Biochemist: The target is a helix-turn-helix type 11 domain-containing protein from Halorubrum, possibly just one domain of it.

Target sequence: MTDDNRERSDDGTYSETVTPEDVLALFTDAEPRTATEVADELGIVRRTALSKLNELADEDRIHKKKVGGRAVVWWVSGNDE

Starting antibody Fv: VH: EVQLVESGGGLVQPGGSLRLSCAASGFTGVRSFTHWVRQAPGKGLEWVASISDYSGITSYADSVKGRFTISADTSKNTAYLQMNSLRAEDTAVYYCARVTIQPVSDDSYWQSQYWGQGTLVTVSS VL: DIQMTQSPSSLSASVGDRVTITCRASQSISDNRLAWYQQKPGKAPKLLIYSVSNLQSGVPSRFSGSRSGTDFTLTISSLQPEDFATYYCQQKYNLLLWTFGQGTKVELK

Here is the predicted structure of the unmutated complex.
């Protein structure tokens, strides 16, 4: 009758796509964060957090740096809080 | 089942302080965000403040920055709004709302939204 | 800072009328995170529509939402007695920042 899509959205449920703005909201200070930390905070998969963080960095909205080995962190410049 | 109950409203003089509580029950094992929304008599809804219940990251409306502090105590499943330096324009019914999130797929998450019934704050000399 | 301006601020209508309420953003919004709420006196707001046009569970199909540029519209195709209430649009900039329009009161004529 209906396919897989019905089980997620057929009751008018409140399902929304994760946005870069949701991720950016976590950066209320200058503390650097990893993709794993962002994912844990929002309760989302790491791949999604990484995608949004890279999108923000590509738009020059946050900074990105590799720090030793394969570790990557993102941060915003310290300003008023 | 799932319930939010605000408390702590009352009558206070200008310049005074008041602490509102938003106690939650029936919630389980998910990330959530608590919001305070107020409504002055005969006026519209105004968002006031939000907190990530998990990490404590906060956001405030310009009208209350520096005077109000939102906080959460996860051991009591309760959020608070500490209101200092109260003014007559802070008179309102204060609602708490909680939004829970849960991943649905790589790019999306499920949200559930719950509201309390409000607590009245009156700031009057 | 995005501000949401609703029009009209109030309207009078009869049962069966088509009602249209508009909410305008002060700047372009790149996503569809606009919601509509219904509020009756003494009650908390009730979510009707999320993401511009999606009806929340249990909301009658006479309610609909749409967007044209920075203008967002709530339509009630045939007003019912239980629809006399105040309606608010809300923009959700992110999980920690909300903005409400000032409201539109729908009264019985």
């Amino acid at each position: 009758m209906t396919d897989d899509n019905r089980e997620r959205s057929d009751d008018g449920t409140y399902s929304e796509t994760v946005t870069p703005e949701d991720v950016l909201a976590l950066f209320t200070d200058a503390e650097p964060r990893t993709a794993t930390e962002v994912a844990d905070e929002l309760g989302i998969v790491r791949r999604t957090a990484l995608s949004k963080l890279n999108e923000l960095a590509d738009e020059d909205r946050i900074h990105k740096k590799k720090v030793g080995g394969r570790a990557v962190v993102w941060w915003v410049s310290g300003n008023d809080e | 089942e799932v319930q939010l109950v605000e408390s702590g409203g009352g009558l206070v003089q200008p310049g005074g302080s008041l602490r509102l509580s938003c106690a939650a029950s029936g919630f389980t094992g998910v990330r959530s965000f608590t919001h305070w929304v107020r409504q002055a008599p005969g006026k519209g809804l105004e968002w006031v403040a939000s907190i990530s219940d998990y990490s404590g990251i906060t956001s405030y409306a310009d009208s209350v920055k520096g005077r109000f502090t939102i906080s959460a105590d996860t051991s009591k499943n309760t959020a608070y709004l500490q209101m200092n330096s109260l003014r007559a324009e802070d008179t309102a019914v204060y609602y708490c709302a909680r939004v829970t999130i849960q991943p649905v797929s790589d790019d999306s998450y499920w949200q559930s939204q719950y509201w309390g019934q409000g607590t009245l704050v009156t700031v009057s000399s | 800072d995005i501000q949401m301006t609703q029009s009209p601020s109030s309207l009078s209508a009869s049962v069966g009328d088509r009602v249209t309420i508009t909410c305008r953003a002060s700047q372009s919004i790149s996503d569809n995170r606009l919601a509509w709420y219904q509020q009756k006196p003494g009650k908390a707001p009730k979510l009707l529509i999320y993401s511009v046009s999606n009806l929340q569970s249990g909301v009658p199909s006479r309610f609909s939402g749409s967007r044209s540029g920075t203008d967002f519209t709530l339509t009630i195709s045939s007003l019912q007695p239980e629809d006399f209430a105040t309606y608010y649009c809300q923009q959700k900039y992110n999980l920690l920042l909300w903005t409400f329009g000032q409201g539109t009161k729908v009264e019985l004529k």

What is the site like?

Structural biologist: It is largely acidic, spanning a strand from target G12 to T17 and nearby helices and loops. Numbering is sequential along each chain. All structures and binding outcomes here are computer predictions, not measurements.

Biochemist: Take heavy F33G with light Y50P. The phenylalanine grazes target L42, and the framework tyrosine rests on target Y14.

Structural biologist: Predicted affinity is lower than for the starting design, our baseline. Proline still meets target Y14, but heavy R31 loses its salt bridge to target D40. Either mutation could be unsettling the loops.

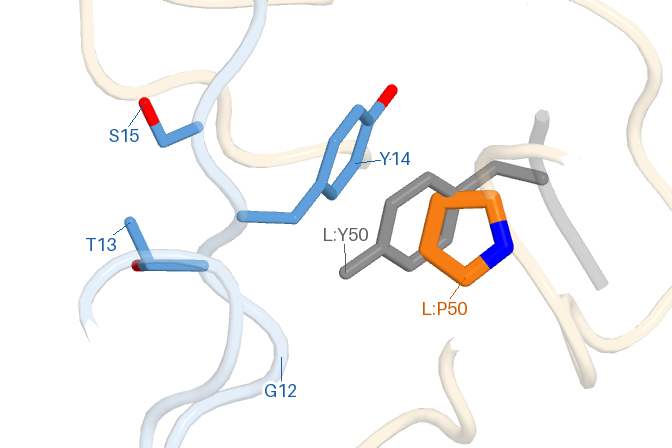
Light Y50P, with the old side chain gray, the new one orange, and target G12 to S15 blue. In every panel, a dashed line is a polar contact in that particular model; the text follows the consensus of the predictions, so the two can differ.

Biochemist: What about heavy Y54K/D107L? The tyrosine lies against target D40 and E41, hydrogen-bonding to D40, while the aspartate pairs backbones with target V18.

Structural biologist: This mutant ranks worse. Both replacements only skim the target, so the lost packing and hydrogen bonds probably outweigh any gain from a more positive charge.

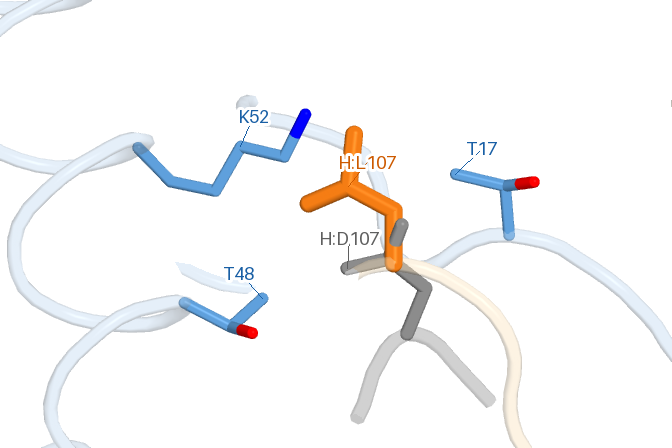
Heavy D107L with target T17, T48 and K52.

Biochemist: And light S57R, where serine brushes target D11 and G12?

Structural biologist: Predicted binding is essentially unchanged, so serine stays. Arginine merely grazes target R8 and S9, forming no salt bridge.

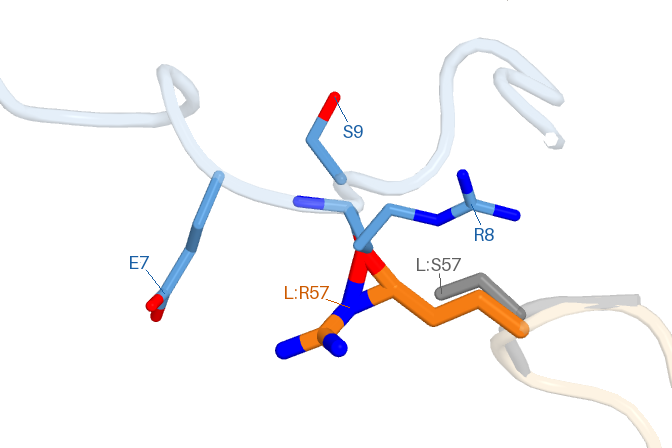
Light S57R near target E7, R8 and S9, with the old binder overlaid on the new pose.

Biochemist: Light S51R/K92W changes two partners of target E16, a hydrogen-bonding serine and a salt-bridging lysine. What happens?

Structural biologist: Computed binding goes down. Arginine takes over the salt bridge and tryptophan contacts the same glutamate, but CDR-H3 loses packing against target G43 and I44. The added bulk may displace that loop.

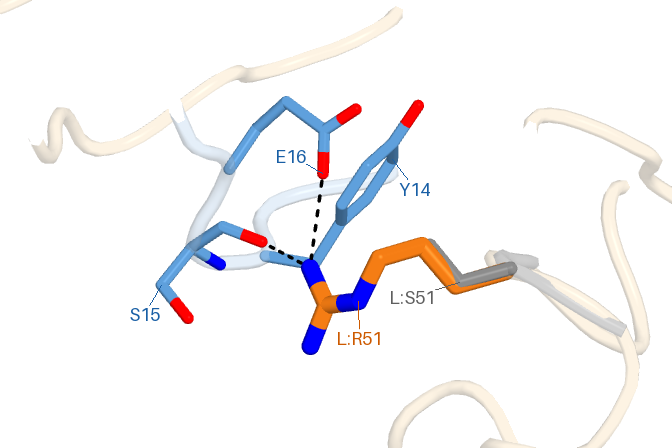
Light S51R near target Y14, S15 and E16, with the old binder overlaid on the new pose.

Biochemist: How about heavy S55E/P103W with light L96M? Serine hydrogen-bonds to target E41, proline sits against target G43, and leucine against target A25.

Structural biologist: It ranks far worse, with no reliable placement on the target. Repulsion between glutamates or crowding by tryptophan is plausible, but neither is isolated.

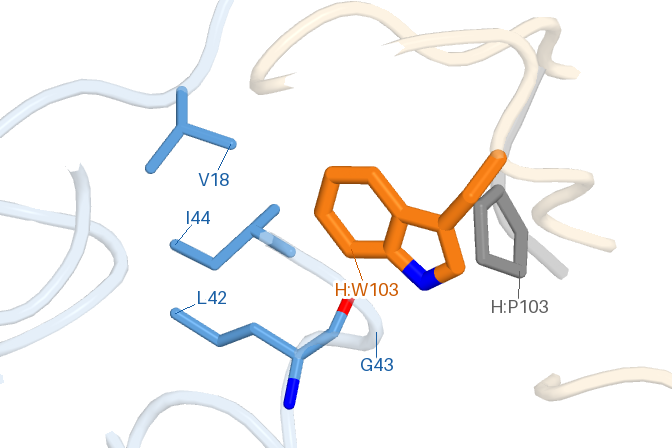
Heavy P103W with target V18, L42, G43 and I44.

Biochemist: And heavy F33A with light L95V? The phenylalanine skims target L42, while the leucine contacts target D22 and hydrogen-bonds to it through its backbone.

Structural biologist: Predicted binding is greatly reduced, and the complex is too uncertain to read. Shrinking both side chains may leave the loops poorly supported.

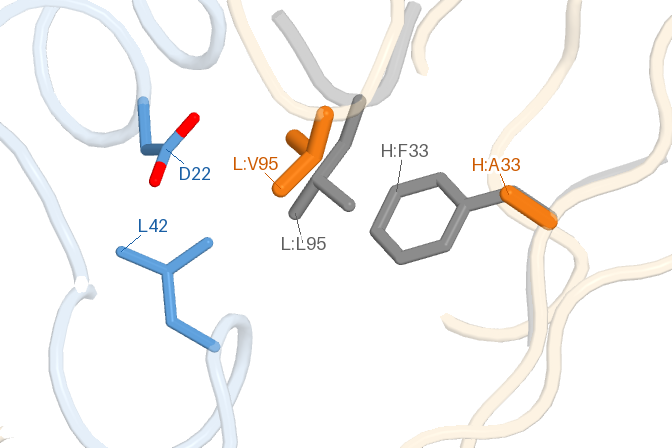
Light L95V and heavy F33A with target D22 and L42.

Biochemist: Suppose heavy D107L comes with light L95N, changing the residues that hydrogen-bond to target V18 and D22, respectively?

Structural biologist: Predicted affinity is much lower, again without a trustworthy structure. The earlier mutant containing heavy D107L suffers less, which casts suspicion on light L95N without proving it responsible.

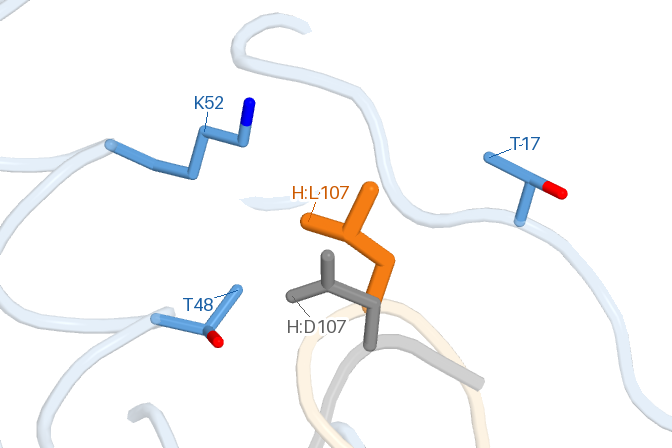
Heavy D107L beside target T17, T48 and K52.

Biochemist: What does light R33K do? Arginine salt-bridges target E16 and D22 and leans on T19.

Structural biologist: It ranks about the same. Lysine keeps only the bridge to target D22, suggesting that a positive charge there may suffice. The baseline keeps arginine.

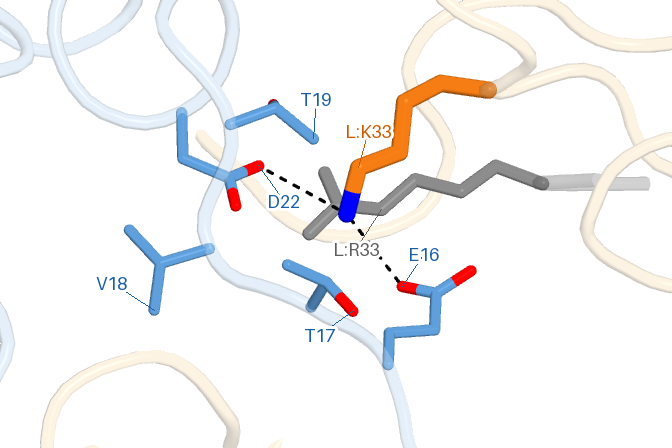
Light R33K with target E16, T19 and D22.

Biochemist: And heavy I57T, where isoleucine nestles against target L26 and T28?

Structural biologist: That is predicted to bind more weakly. Threonine keeps both contacts and adds a hydrogen bond to target E41, so the contacts don't explain it. Perhaps the larger nonpolar surface matters.

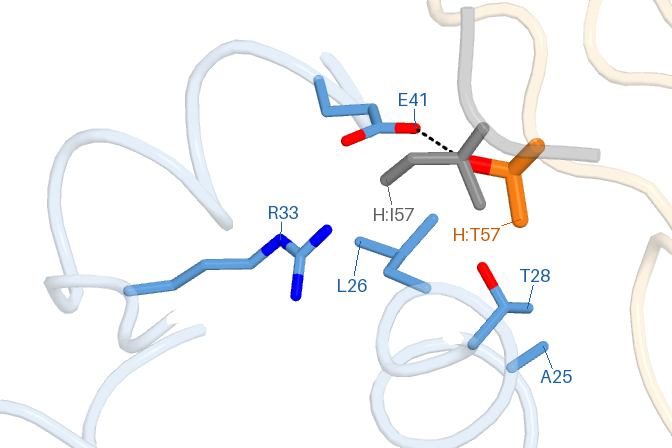
Heavy I57T with target L26, T28 and E41.

Biochemist: Heavy S112 has no stable target contact. How does heavy S112R fare?

Structural biologist: Computed binding goes up, making this the new baseline. Arginine lies along target D11 and G12 and salt-bridges D11. Its length and charge probably let it engage an acid that serine cannot.

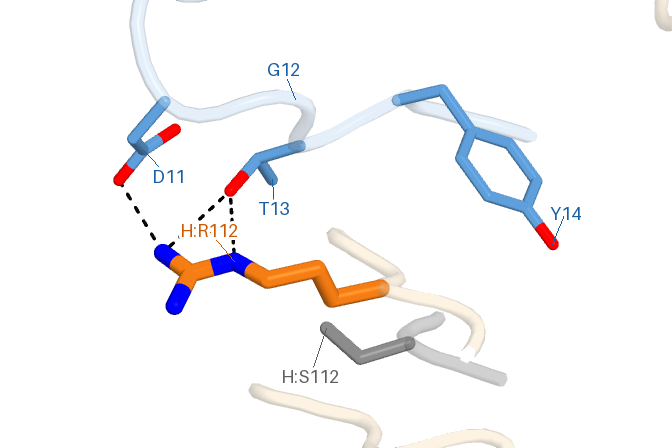
Heavy S112R with target D11 to Y14.

Biochemist: Consider heavy Y109I/W110K/Q111I. Tyrosine contacts target V18, D22 and I44, hydrogen-bonding to D22. Tryptophan covers target T13 and S15, and glutamine touches target Y14 and hydrogen-bonds to E16.

Structural biologist: This mutant is predicted to bind more tightly and becomes the baseline. Heavy I109 touches target E16 and V18, heavy K110 target T13, and heavy I111 target Y14 and E16. Several side-chain hydrogen bonds vanish, but backbone pairing with target Y14 and E16 persists. Isoleucine favors extended strands and may stabilize that pairing, though no single mutation can be credited.

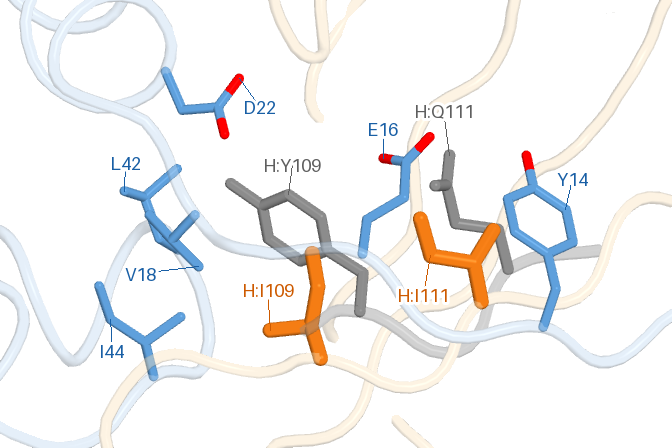
Heavy Y109I/Q111I with target Y14, E16, V18, D22 and I44.

Biochemist: What about light N32D, at a position without lasting target contact?

Structural biologist: Predicted affinity is about level. Aspartate finds no steady partner either, and it is not retained.

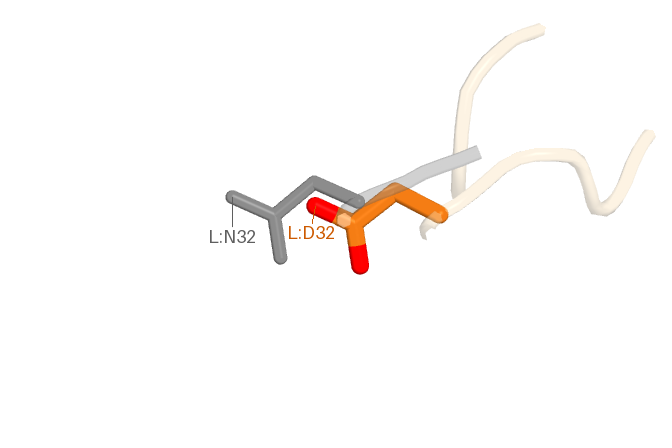
Light N32D, with no target residue close enough to draw.

Biochemist: And heavy D106S? Aspartate salt-bridges target R47, and its backbone hydrogen-bonds to target T48.

Structural biologist: Computed binding hardly moves. Serine preserves the backbone bond, so the salt bridge seems to contribute little. Aspartate stays in the baseline.

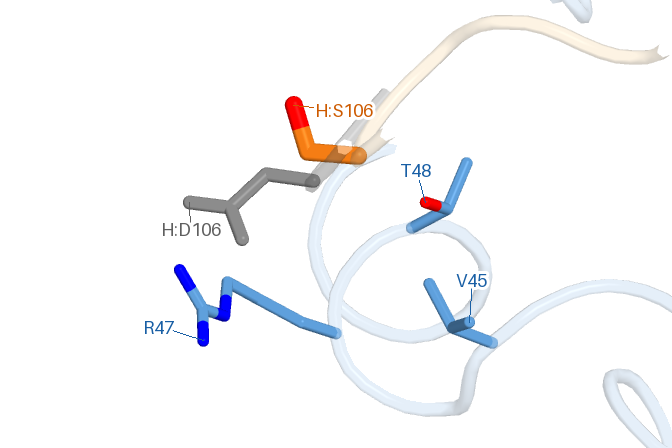
Heavy D106S with target V45, R47 and T48.

Biochemist: How does heavy R31N compare? Arginine holds target D40 by a salt bridge and a hydrogen bond to its backbone, and touches target L42 and G43.

Structural biologist: Predicted binding is reduced. Asparagine hydrogen-bonds to the backbone of target D40 and E41, which apparently cannot replace arginine's charge and packing.

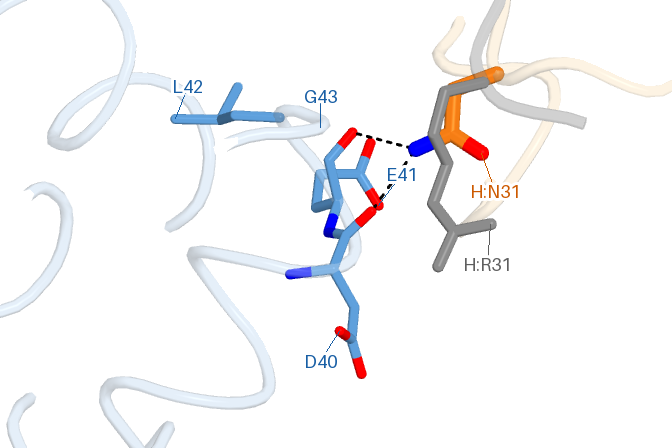
Heavy R31N with target D40 to G43.

Biochemist: What about heavy K110Y with light N94M? Lysine rests on target T13, and asparagine on target E21 and A25.

Structural biologist: Predicted affinity is higher, and both mutations are kept. Tyrosine spans target T13 and S15, while methionine meets target E16. The antibody shifts, bringing heavy F33 against target L26 and E41, while light K92 loses its bridge to target E16. Aromatic coverage of the strand may help, but so may the methionine or the shift.

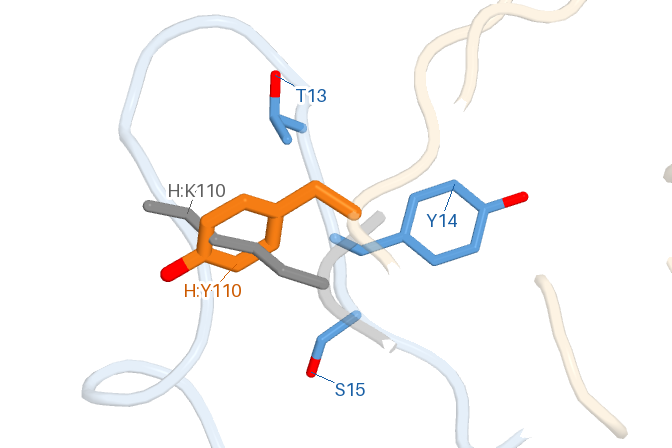
Heavy K110Y with target T13, Y14 and S15.

Biochemist: Which design is best overall?

Structural biologist: The one carrying heavy Y109I/W110Y/Q111I/S112R and light N94M. It ranks far better than the start, and its interface is confidently predicted.

Final sequence: VH: EVQLVESGGGLVQPGGSLRLSCAASGFTGVRSFTHWVRQAPGKGLEWVASISDYSGITSYADSVKGRFTISADTSKNTAYLQMNSLRAEDTAVYYCARVTIQPVSDDSIYIRQYWGQGTLVTVSS VL: DIQMTQSPSSLSASVGDRVTITCRASQSISDNRLAWYQQKPGKAPKLLIYSVSNLQSGVPSRFSGSRSGTDFTLTISSLQPEDFATYYCQQKYMLLLWTFGQGTKVELK

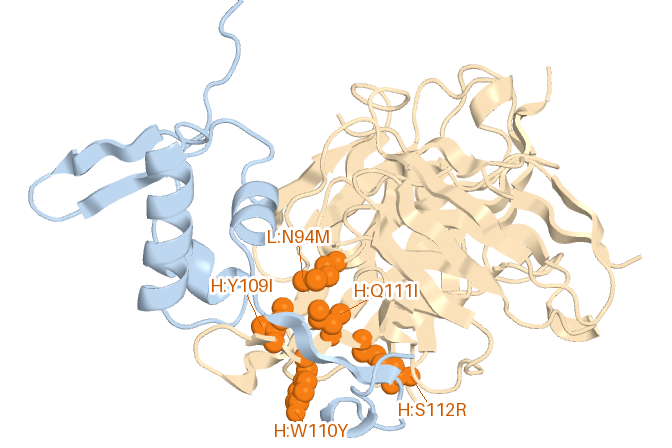
The whole final complex, with the target pale blue, the binder pale orange, and side chains differing from the start as orange spheres.

Biochemist: So what does this target want from a binder?

Structural biologist: The predictions favor a CDR-H3 whose backbone pairs with target Y14, E16 and V18. The preferred combination has isoleucines at heavy 109 and 111, tyrosine between them and methionine at light 94, although their separate contributions are unresolved. Single mutations support arginine at heavy 112 for target D11, arginine at heavy 31 for target D40, and isoleucine over threonine at heavy 57 against target L26 and T28. Light 33 accepts arginine or lysine, and heavy 106 can do without its charge.

Less certainly, because these mutations come in groups, the predictions favor keeping heavy F33, Y54 and D107 and light Y50 and L95. They also favor avoiding an acid at heavy 55, facing target E41, and extra bulk at heavy 103 or light 51 and 92.